Mutating a nanobody against an I42 family protease inhibitor

The target is a protease inhibitor I42 family protein from Candidatus Methanarcanum hacksteinii.

Target sequence: MEDRVKLAVGETKEIILDSNPTTGYSWSIIRSDGLEVIEEFISDDTNGPVCGAGGKQHYRLSAKCPGGYEFMATYHKSWENDAIETFSLKIDVE

Starting nanobody, numbered sequentially along the chain: QVQLVESGGGLVQPGRSLRLSCAASGYTGTFRYLAWYRQAPGKQRELVASIIRGIAKIYADSVKGRFTISRDNGKNTVYLQMNSLKPEDTAVYYCNVDYDDYWGQGTQVTVSS

The two are predicted to dock like this:
Amino acid sequence: MEDRVKLAVGETKEIILDSNPTTGYSWSIIRSDGLEVIEEFISDDTNGPVCGAGGKQHYRLSAKCPGGYEFMATYHKSWENDAIETFSLKIDVE
Amino acid sequence: QVQLVESGGGLVQPGRSLRLSCAASGYTGTFRYLAWYRQAPGKQRELVASIIRGIAKIYADSVKGRFTISRDNGKNTVYLQMNSLKPEDTAVYYCNVDYDDYWGQGTQVTVSS
């Protein structure tokens, strides 16, 4: 059973993913065809971003047209292609 | 038999806070999907907040920065912390586990002067 969320046309939905900062791992989008995506990493440290600091990866998703879409991201070190975590979500826009 | 029981609803003044709880008795899974939905009179039920696979949180735009979804790993309990409540948050709030599999009966939240 795949994970899913519903959206109205033009509605923005924000997905917030934990990021473990001490190891250099980060989220990368590998599928978002047809979706408008704004991404932002927000550090847990309120004194500003710190490389490797704990934080949240934000993805703001929307679509202009009704339909079925998929969002997929992988959690990996920037120098490796092998992911230690994958997040996949079906987006039903109506 | 899985049963979801919501609690924590009530009547509060604008600007105040409430914490909703959802106890999942008889549930033996891993909470693949946890969510709070709400339905105001004459409106369609809408997603308020969700946790997907324990790693992704989604909030409706209207509650961002004010509401927080969380879970108690040891007690099969889901929470919704609602801060800075507004009259437009008035609705019946429903707990939902594993997508369409399990729904609670709902708890009324009323925000009024």
């Amino acid at each position: 059973m795949e994970d899913r969320v519903k959206l109205a046309v033009g509605e923005t939905k924000e997905i917030i993913l934990d990021s473990n900062p001490t190891t250099g791992y980060s989220w990368s989008i590998i599928r978002s065809d047809g979706l408008e995506v704004i991404e932002e990493f927000i550090s847990d440290d309120t004194n500003g971003p710190v490389c490797g600091a704990g934080g949240k990866q934000h993805y703001r998703l929307s679509a202009k047209c009704p339909g079925g879409y998929e969002f997929m991201a992988t959690y990996h070190k920037s120098w490796e292609n092998d992911a230690i975590e994958t997040f996949s979500l079906k987006i039903d826009v109506e | 038999q899985v049963q979801l029981v919501e609690s924590g609803g009530g009547l509060v003044q604008p600007g105040r806070s409430l914490r909703l709880s959802c106890a999942a008795s008889g549930y033996t899974g891993t909470f693949r999907y946890l969510a709070w939905y709400r339905q105001a009179p004459g409106k369609q039920r809408e997603l308020v907040a969700s946790i997907i696979r324990g790693i992704a949180k989604i909030y409706a735009d209207s509650v961002k920065g004010r509401f927080t979804i969380s879970r108690d790993n040891g007690k099969n309990t889901v929470y919704l912390q609602m801060n800075s409540l507004k009259p437009e948050d008035t609705a019946v709030y429903y707990c939902n586990v594993d997508y369409d599999d399990y729904w609670g009966q709902g708890t009324q939240v009323t925000v009024s002067s």

All structures and binding effects here come from computation, not experiment.

Problem: The starting nanobody is the first template. What does Y59N, in CDR2, do to it?

Solution: The mutant is predicted to bind worse. Tyr59 rests against target Ile16, whereas the Asn mutant has no reliable pose. Asn favors extended strands less than Tyr does, which may matter beside the target's strand.

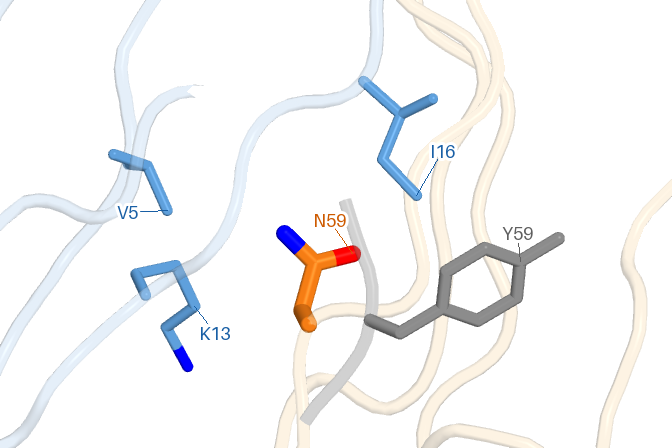
Y59N near target Val5, Lys13 and Ile16, with the old side chain gray, the new one orange and target residues blue. Dashes in these pictures mark polar contacts in a single prediction; the text follows the consensus of the predictions, so the two can differ.

Problem: How does A56W, also in CDR2, compare with the template?

Solution: Predicted affinity is lower. Ala56 sits against target Phe87, and with Trp the complex cannot be modelled confidently. There is probably too little room for so large a ring.

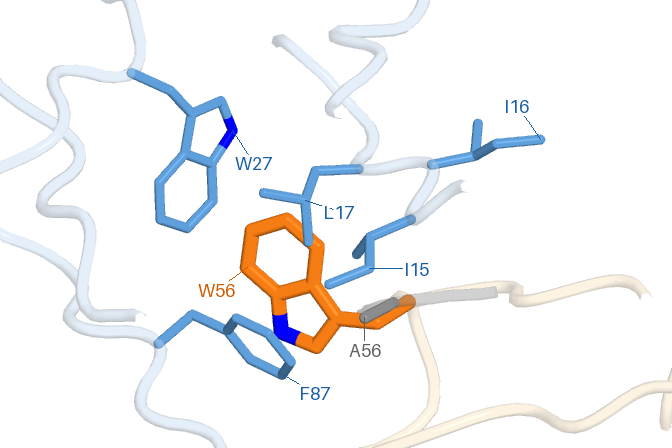
A56W with target Ile15, Leu17, Trp27 and Phe87.

Problem: What follows from D98N, which removes a negative charge from CDR3?

Solution: Computed binding goes up, and this mutant becomes the template. Asp98 has no steady target contact, and Asn only grazes target Met1. Elsewhere, nanobody Leu47 gains contact with target Lys13, while Arg53 and Tyr59 gain hydrogen bonds to the backbones of target Thr86 and Glu14, respectively. Arg53 stops packing against target Asp3. The benefit seems indirect, perhaps from less repulsion with this acidic target.

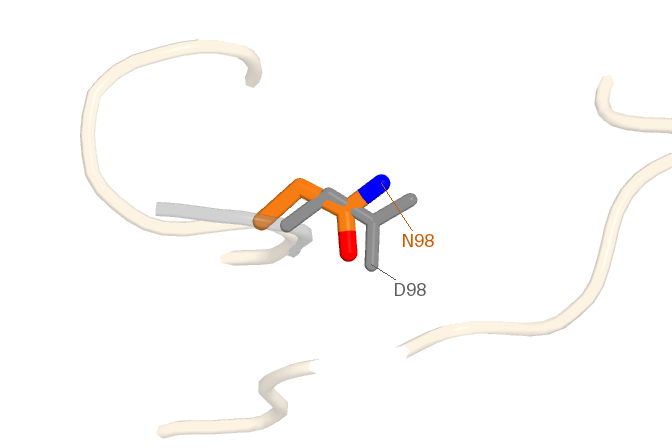
D98N, with no target residue near enough to be drawn.

Problem: What happens with Y99A at the next CDR3 position?

Solution: The mutant is expected to be a much weaker binder. Tyr99 lies against target Met1, Asp3 and Arg4, hydrogen bonding to Asp3 and the Arg4 backbone. Ala lacks both ring and hydroxyl, which likely explains why no dependable pose emerges.

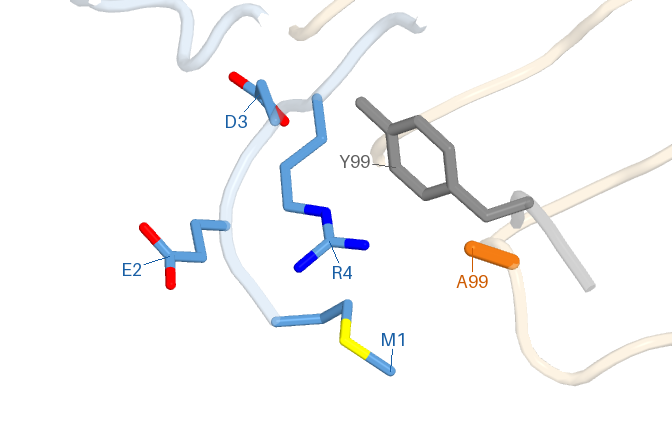
Y99A with target Met1, Glu2, Asp3 and Arg4.

Problem: How does I55W in CDR2 fare?

Solution: It is predicted to improve binding and joins Asn98 in the template. Ile55 touches target Glu85 and Phe87. Trp keeps both contacts and also reaches target Leu17 and Trp27, so its broad ring probably covers more of this largely hydrophobic patch.

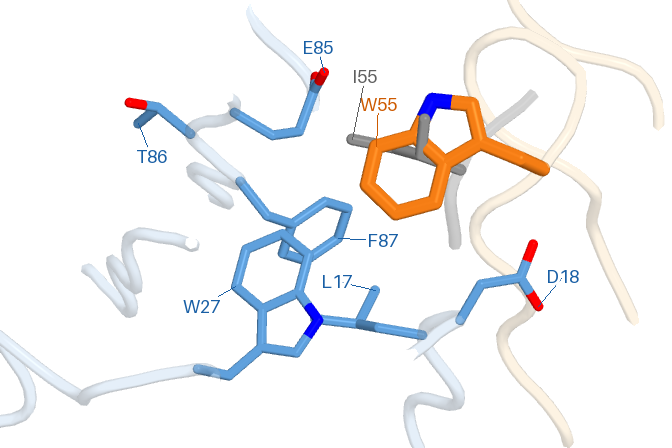
I55W with target Leu17, Trp27, Glu85 and Phe87.

Problem: What is the effect of R32F in CDR1?

Solution: Computed binding drops sharply. Arg32 touches target Met1 and forms a salt bridge with target Asp3. Phe offers bulk but no charge to pair with Asp3, a plausible reason that the mutant's placement is uncertain.

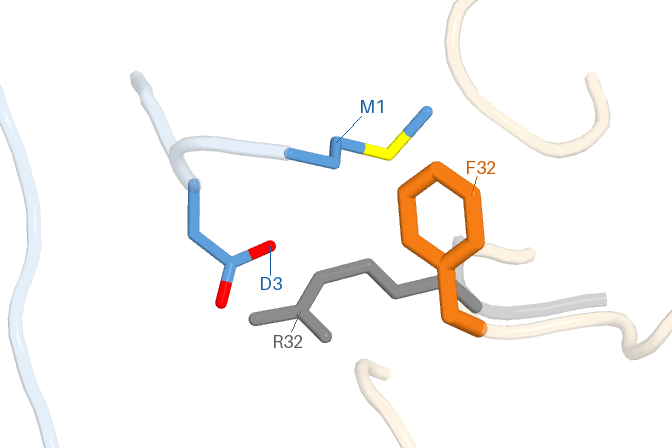
R32F with target Met1 and Asp3.

Problem: What does R53G do in CDR2?

Solution: Predicted affinity is far lower. Arg53 forms salt bridges with target Asp3 and Glu85 and hydrogen bonds to the Thr86 backbone. The Gly mutant has no convincing pose, presumably because it gives up the charge pairing and may also loosen the loop.

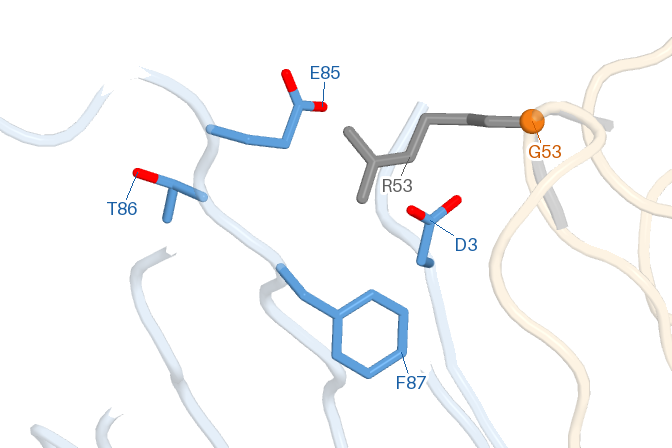
R53G with target Asp3, Glu85 and Thr86.

Problem: How does R32N, a polar replacement in CDR1, perform?

Solution: This mutant is predicted to bind much worse, and its position on the target is unresolved. Asn can hydrogen bond, but it is short and neutral and cannot reproduce the salt bridge to target Asp3. Together with the Phe result, this suggests that position 32 needs charge and reach.

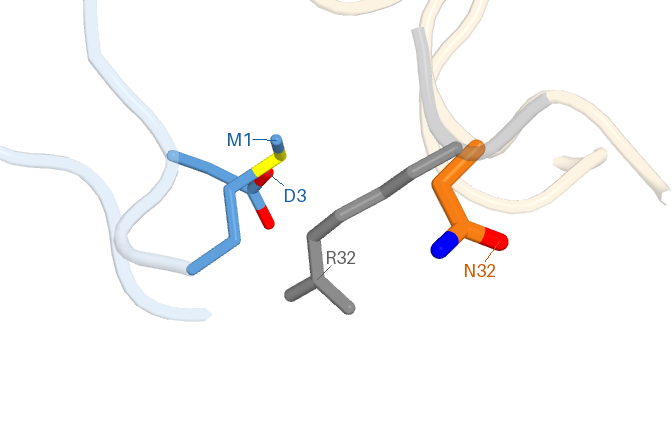
R32N beside target Met1 and Asp3.

Problem: What comes of I52L, a swap of isomers in CDR2?

Solution: The mutation is predicted to impair binding severely. Ile52 fits against target Asp3 and Phe87, while Leu yields no trustworthy complex. The two are equal in size, so the branch point of the side chain may be what matters.

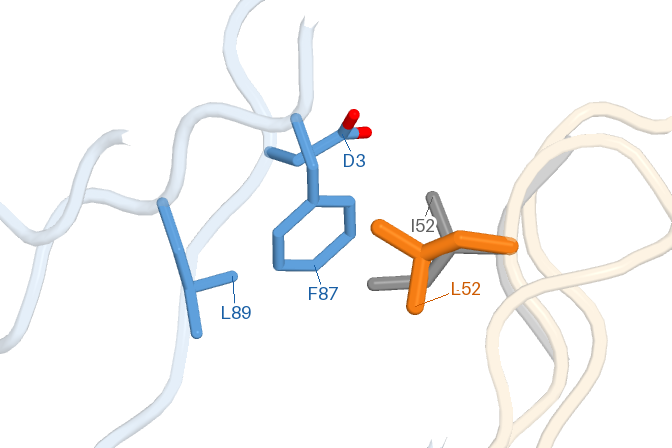
I52L with target Asp3, Phe87 and Leu89.

Problem: What happens when W55I in CDR2 is combined with Y99L in CDR3?

Solution: Computed binding falls steeply, and no pose is dependable. The pair removes the ring that reaches target Leu17 and Trp27, along with the hydroxyl available to target Asp3. An earlier template docks with Ile55 and differs from this mutant only at position 99, which points to Y99L as a substantial part of the loss.

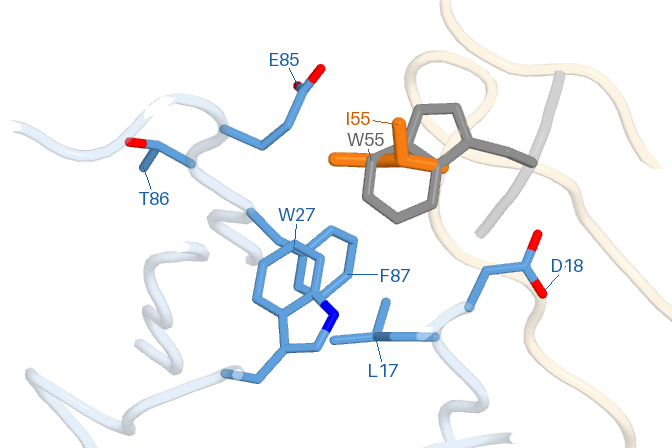
W55I with target Leu17, Trp27, Glu85 and Phe87.

Problem: How does Y59K in CDR2 compare with the template?

Solution: A much weaker binder is expected. Tyr59 touches target Ile16 and pairs backbone to backbone with target Glu14, but the Lys mutant cannot be placed reliably. A flexible, charged side chain may support that pairing poorly.

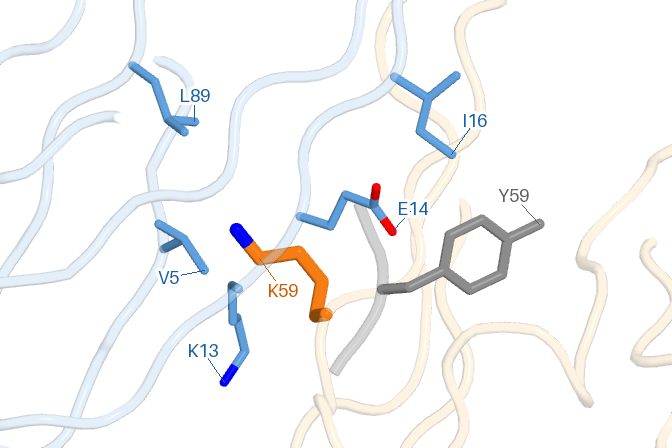
Y59K with target Lys13, Glu14 and Ile16.

Problem: What do W55F and Y59V, both in CDR2, do together?

Solution: Predicted affinity is higher, and both mutations enter the template. Phe55 keeps all of Trp's partners and adds a backbone hydrogen bond with target Asp18. Val59 retains the backbone bond to target Glu14 without touching Ile16. Meanwhile, nanobody Arg53 loses its salt bridge to target Asp3, and Ile58 loses contact with target Ile15. Neither mutation can be credited alone, but Val's tolerance suggests that position 59 needs a strand-favoring residue more than it needs the Ile16 contact.

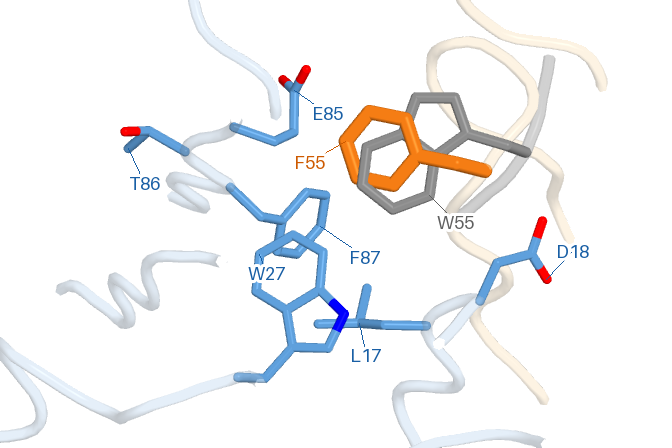
W55F with target Leu17, Asp18, Trp27 and Phe87.

Problem: What results from the adjacent CDR2 mutations K57I and I58F?

Solution: The pair is predicted to bind far worse, with no clear docking arrangement. Lys57 makes a backbone hydrogen bond with target Ile16, and Ile58 nestles against target Val5, Lys13 and Leu89. Ile could in principle keep the backbone bond, and Phe may crowd its neighbors, but the two effects cannot be separated.

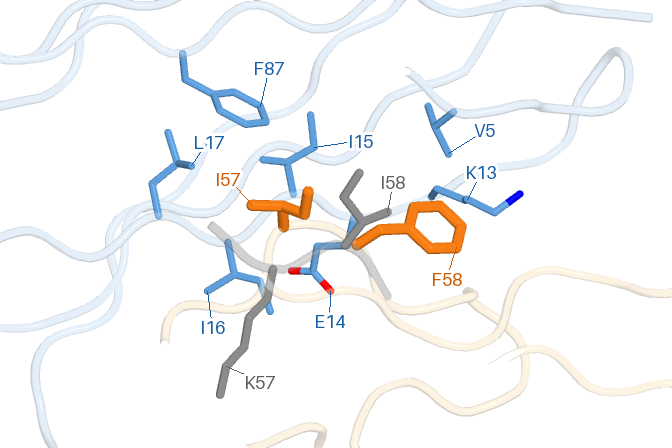
K57I and I58F with target Val5, Lys13, Ile15 and Ile16.

Problem: How does Y99R in CDR3 fare?

Solution: Computed binding goes down a long way. Tyr99 lies against target Asp3 and Arg4 and hydrogen bonds to both. Arg might seem a good partner for Asp3, yet it gives no credible pose. As with Ala and Leu, the missing phenol ring is a likely cause, and target Arg4 may also repel the new charge.

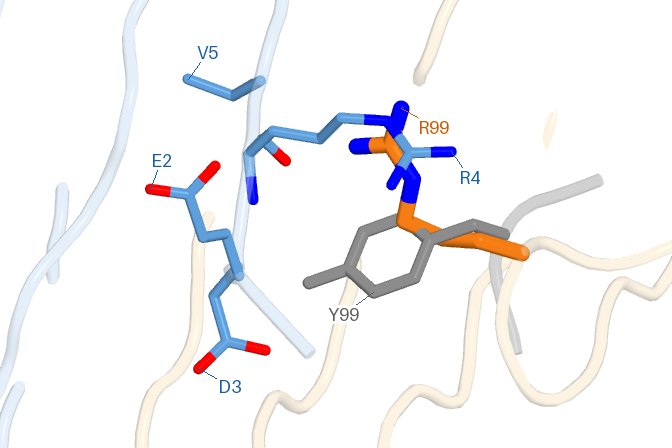
Y99R with target Glu2, Asp3 and Arg4.

Problem: What does I58L do in CDR2?

Solution: Predicted affinity is much lower, and the binding mode becomes uncertain. Leu is as hydrophobic as Ile, so the fit against target Val5, Lys13 and Leu89 probably depends on shape. Ile's branching near the backbone also suits an extended strand.

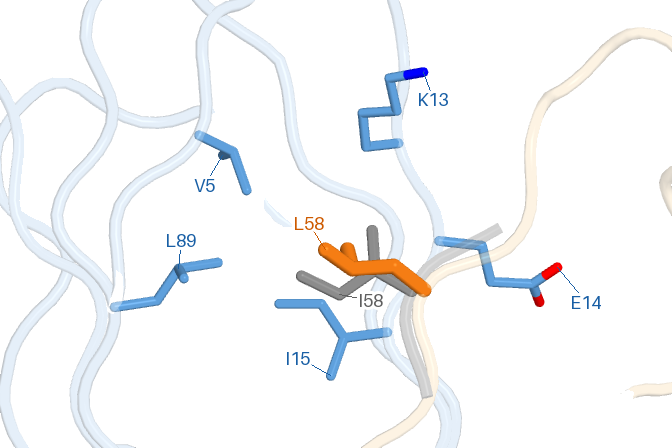
I58L with target Val5, Lys13 and Leu89.

Problem: What is the combined effect of F55K and A56S in CDR2?

Solution: They are predicted to impair binding greatly, leaving no reliable pose. Phe55 covers target Leu17, Trp27, Glu85 and Phe87, and Ala56 also touches Phe87. Charged and polar groups probably suit this mostly nonpolar surface poorly, though each mutation's share is unknown.

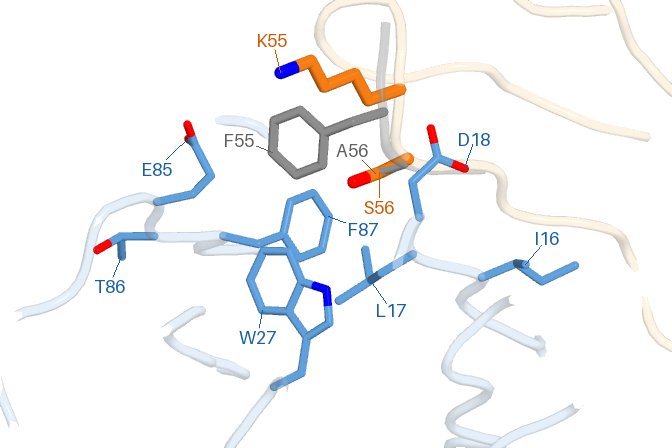
F55K and A56S with target Leu17, Trp27, Glu85 and Phe87.

Problem: How does I52F in CDR2 perform?

Solution: The mutant is expected to be a far weaker binder. Ile52's contacts with target Asp3 and Phe87 give way to an undetermined pose. Since Leu also fares badly, this spot seems to need Ile's particular shape.

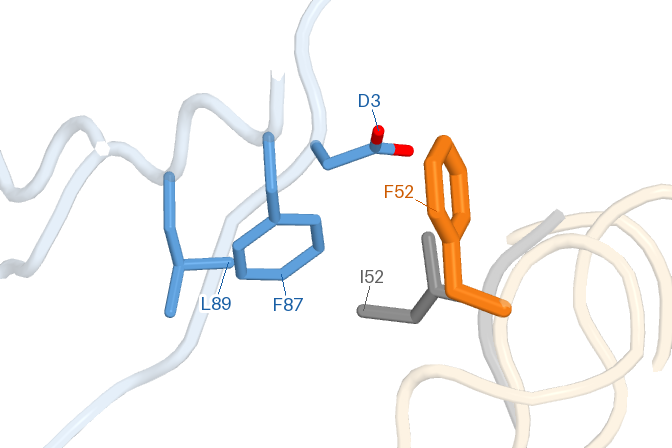
I52F with target Asp3, Phe87 and Leu89.

Problem: What follows from R32G in CDR1 together with F55I in CDR2?

Solution: Computed binding is greatly reduced, and the complex has no well-defined arrangement. Gly cannot form the salt bridge to target Asp3, and Ile lacks the ring that reaches target Leu17 and Trp27. Earlier mutants suggest that both changes are costly, but this one does not apportion the loss.

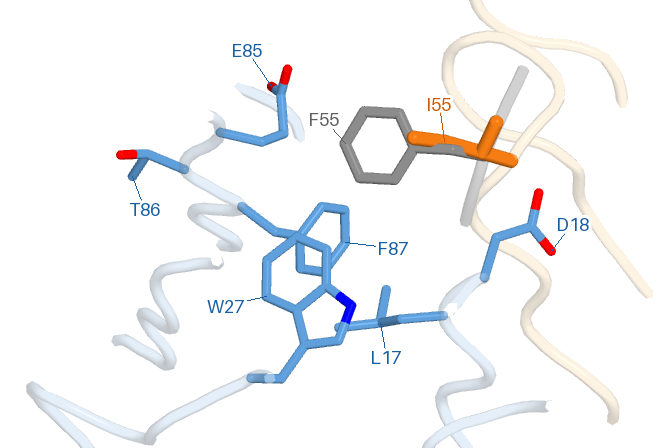
F55I with target Leu17, Asp18, Trp27 and Phe87.

The best design overall carries I55F, Y59V and D98N relative to the start. It is predicted to bind far better than the starting nanobody, with a confidently modelled interface.

Final sequence: QVQLVESGGGLVQPGRSLRLSCAASGYTGTFRYLAWYRQAPGKQRELVASIIRGFAKIVADSVKGRFTISRDNGKNTVYLQMNSLKPEDTAVYYCNVNYDDYWGQGTQVTVSS

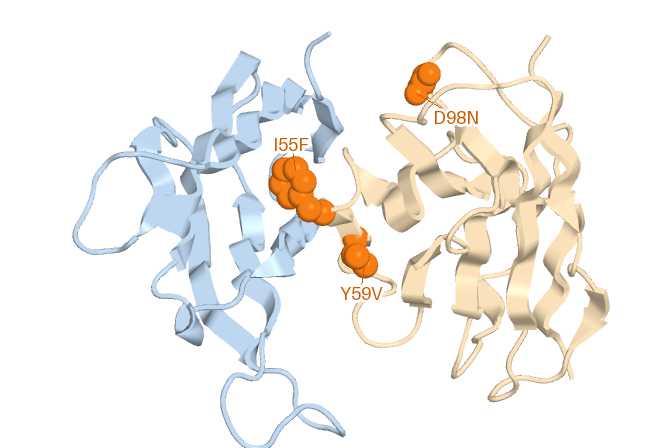
The final complex, with the target pale blue, the nanobody pale orange and side chains that differ from the start as orange spheres.

Against this target, the predictions favor a CDR2 that pairs with the target backbone, through nanobody positions 55, 57 and 59 to target Asp18, Ile16 and Glu14. They favor an aromatic ring at 55 over target Leu17, Trp27 and Phe87, a small Ala at 56, Ile at both 52 and 58, and a strand-favoring Val or Tyr at 59. Around that core, they favor Arg32 for target Asp3, Arg53 for target Glu85, Tyr99 against target Asp3 and Arg4, and neutral Asn over Asp at 98.

The predictions argue against removing either of those arginines or Tyr99, adding bulk at 52 or 56, placing Asn or Lys at 59, or making 55 and 56 polar together. Even exchanging Ile for Leu at 52 or 58 carries a large predicted cost.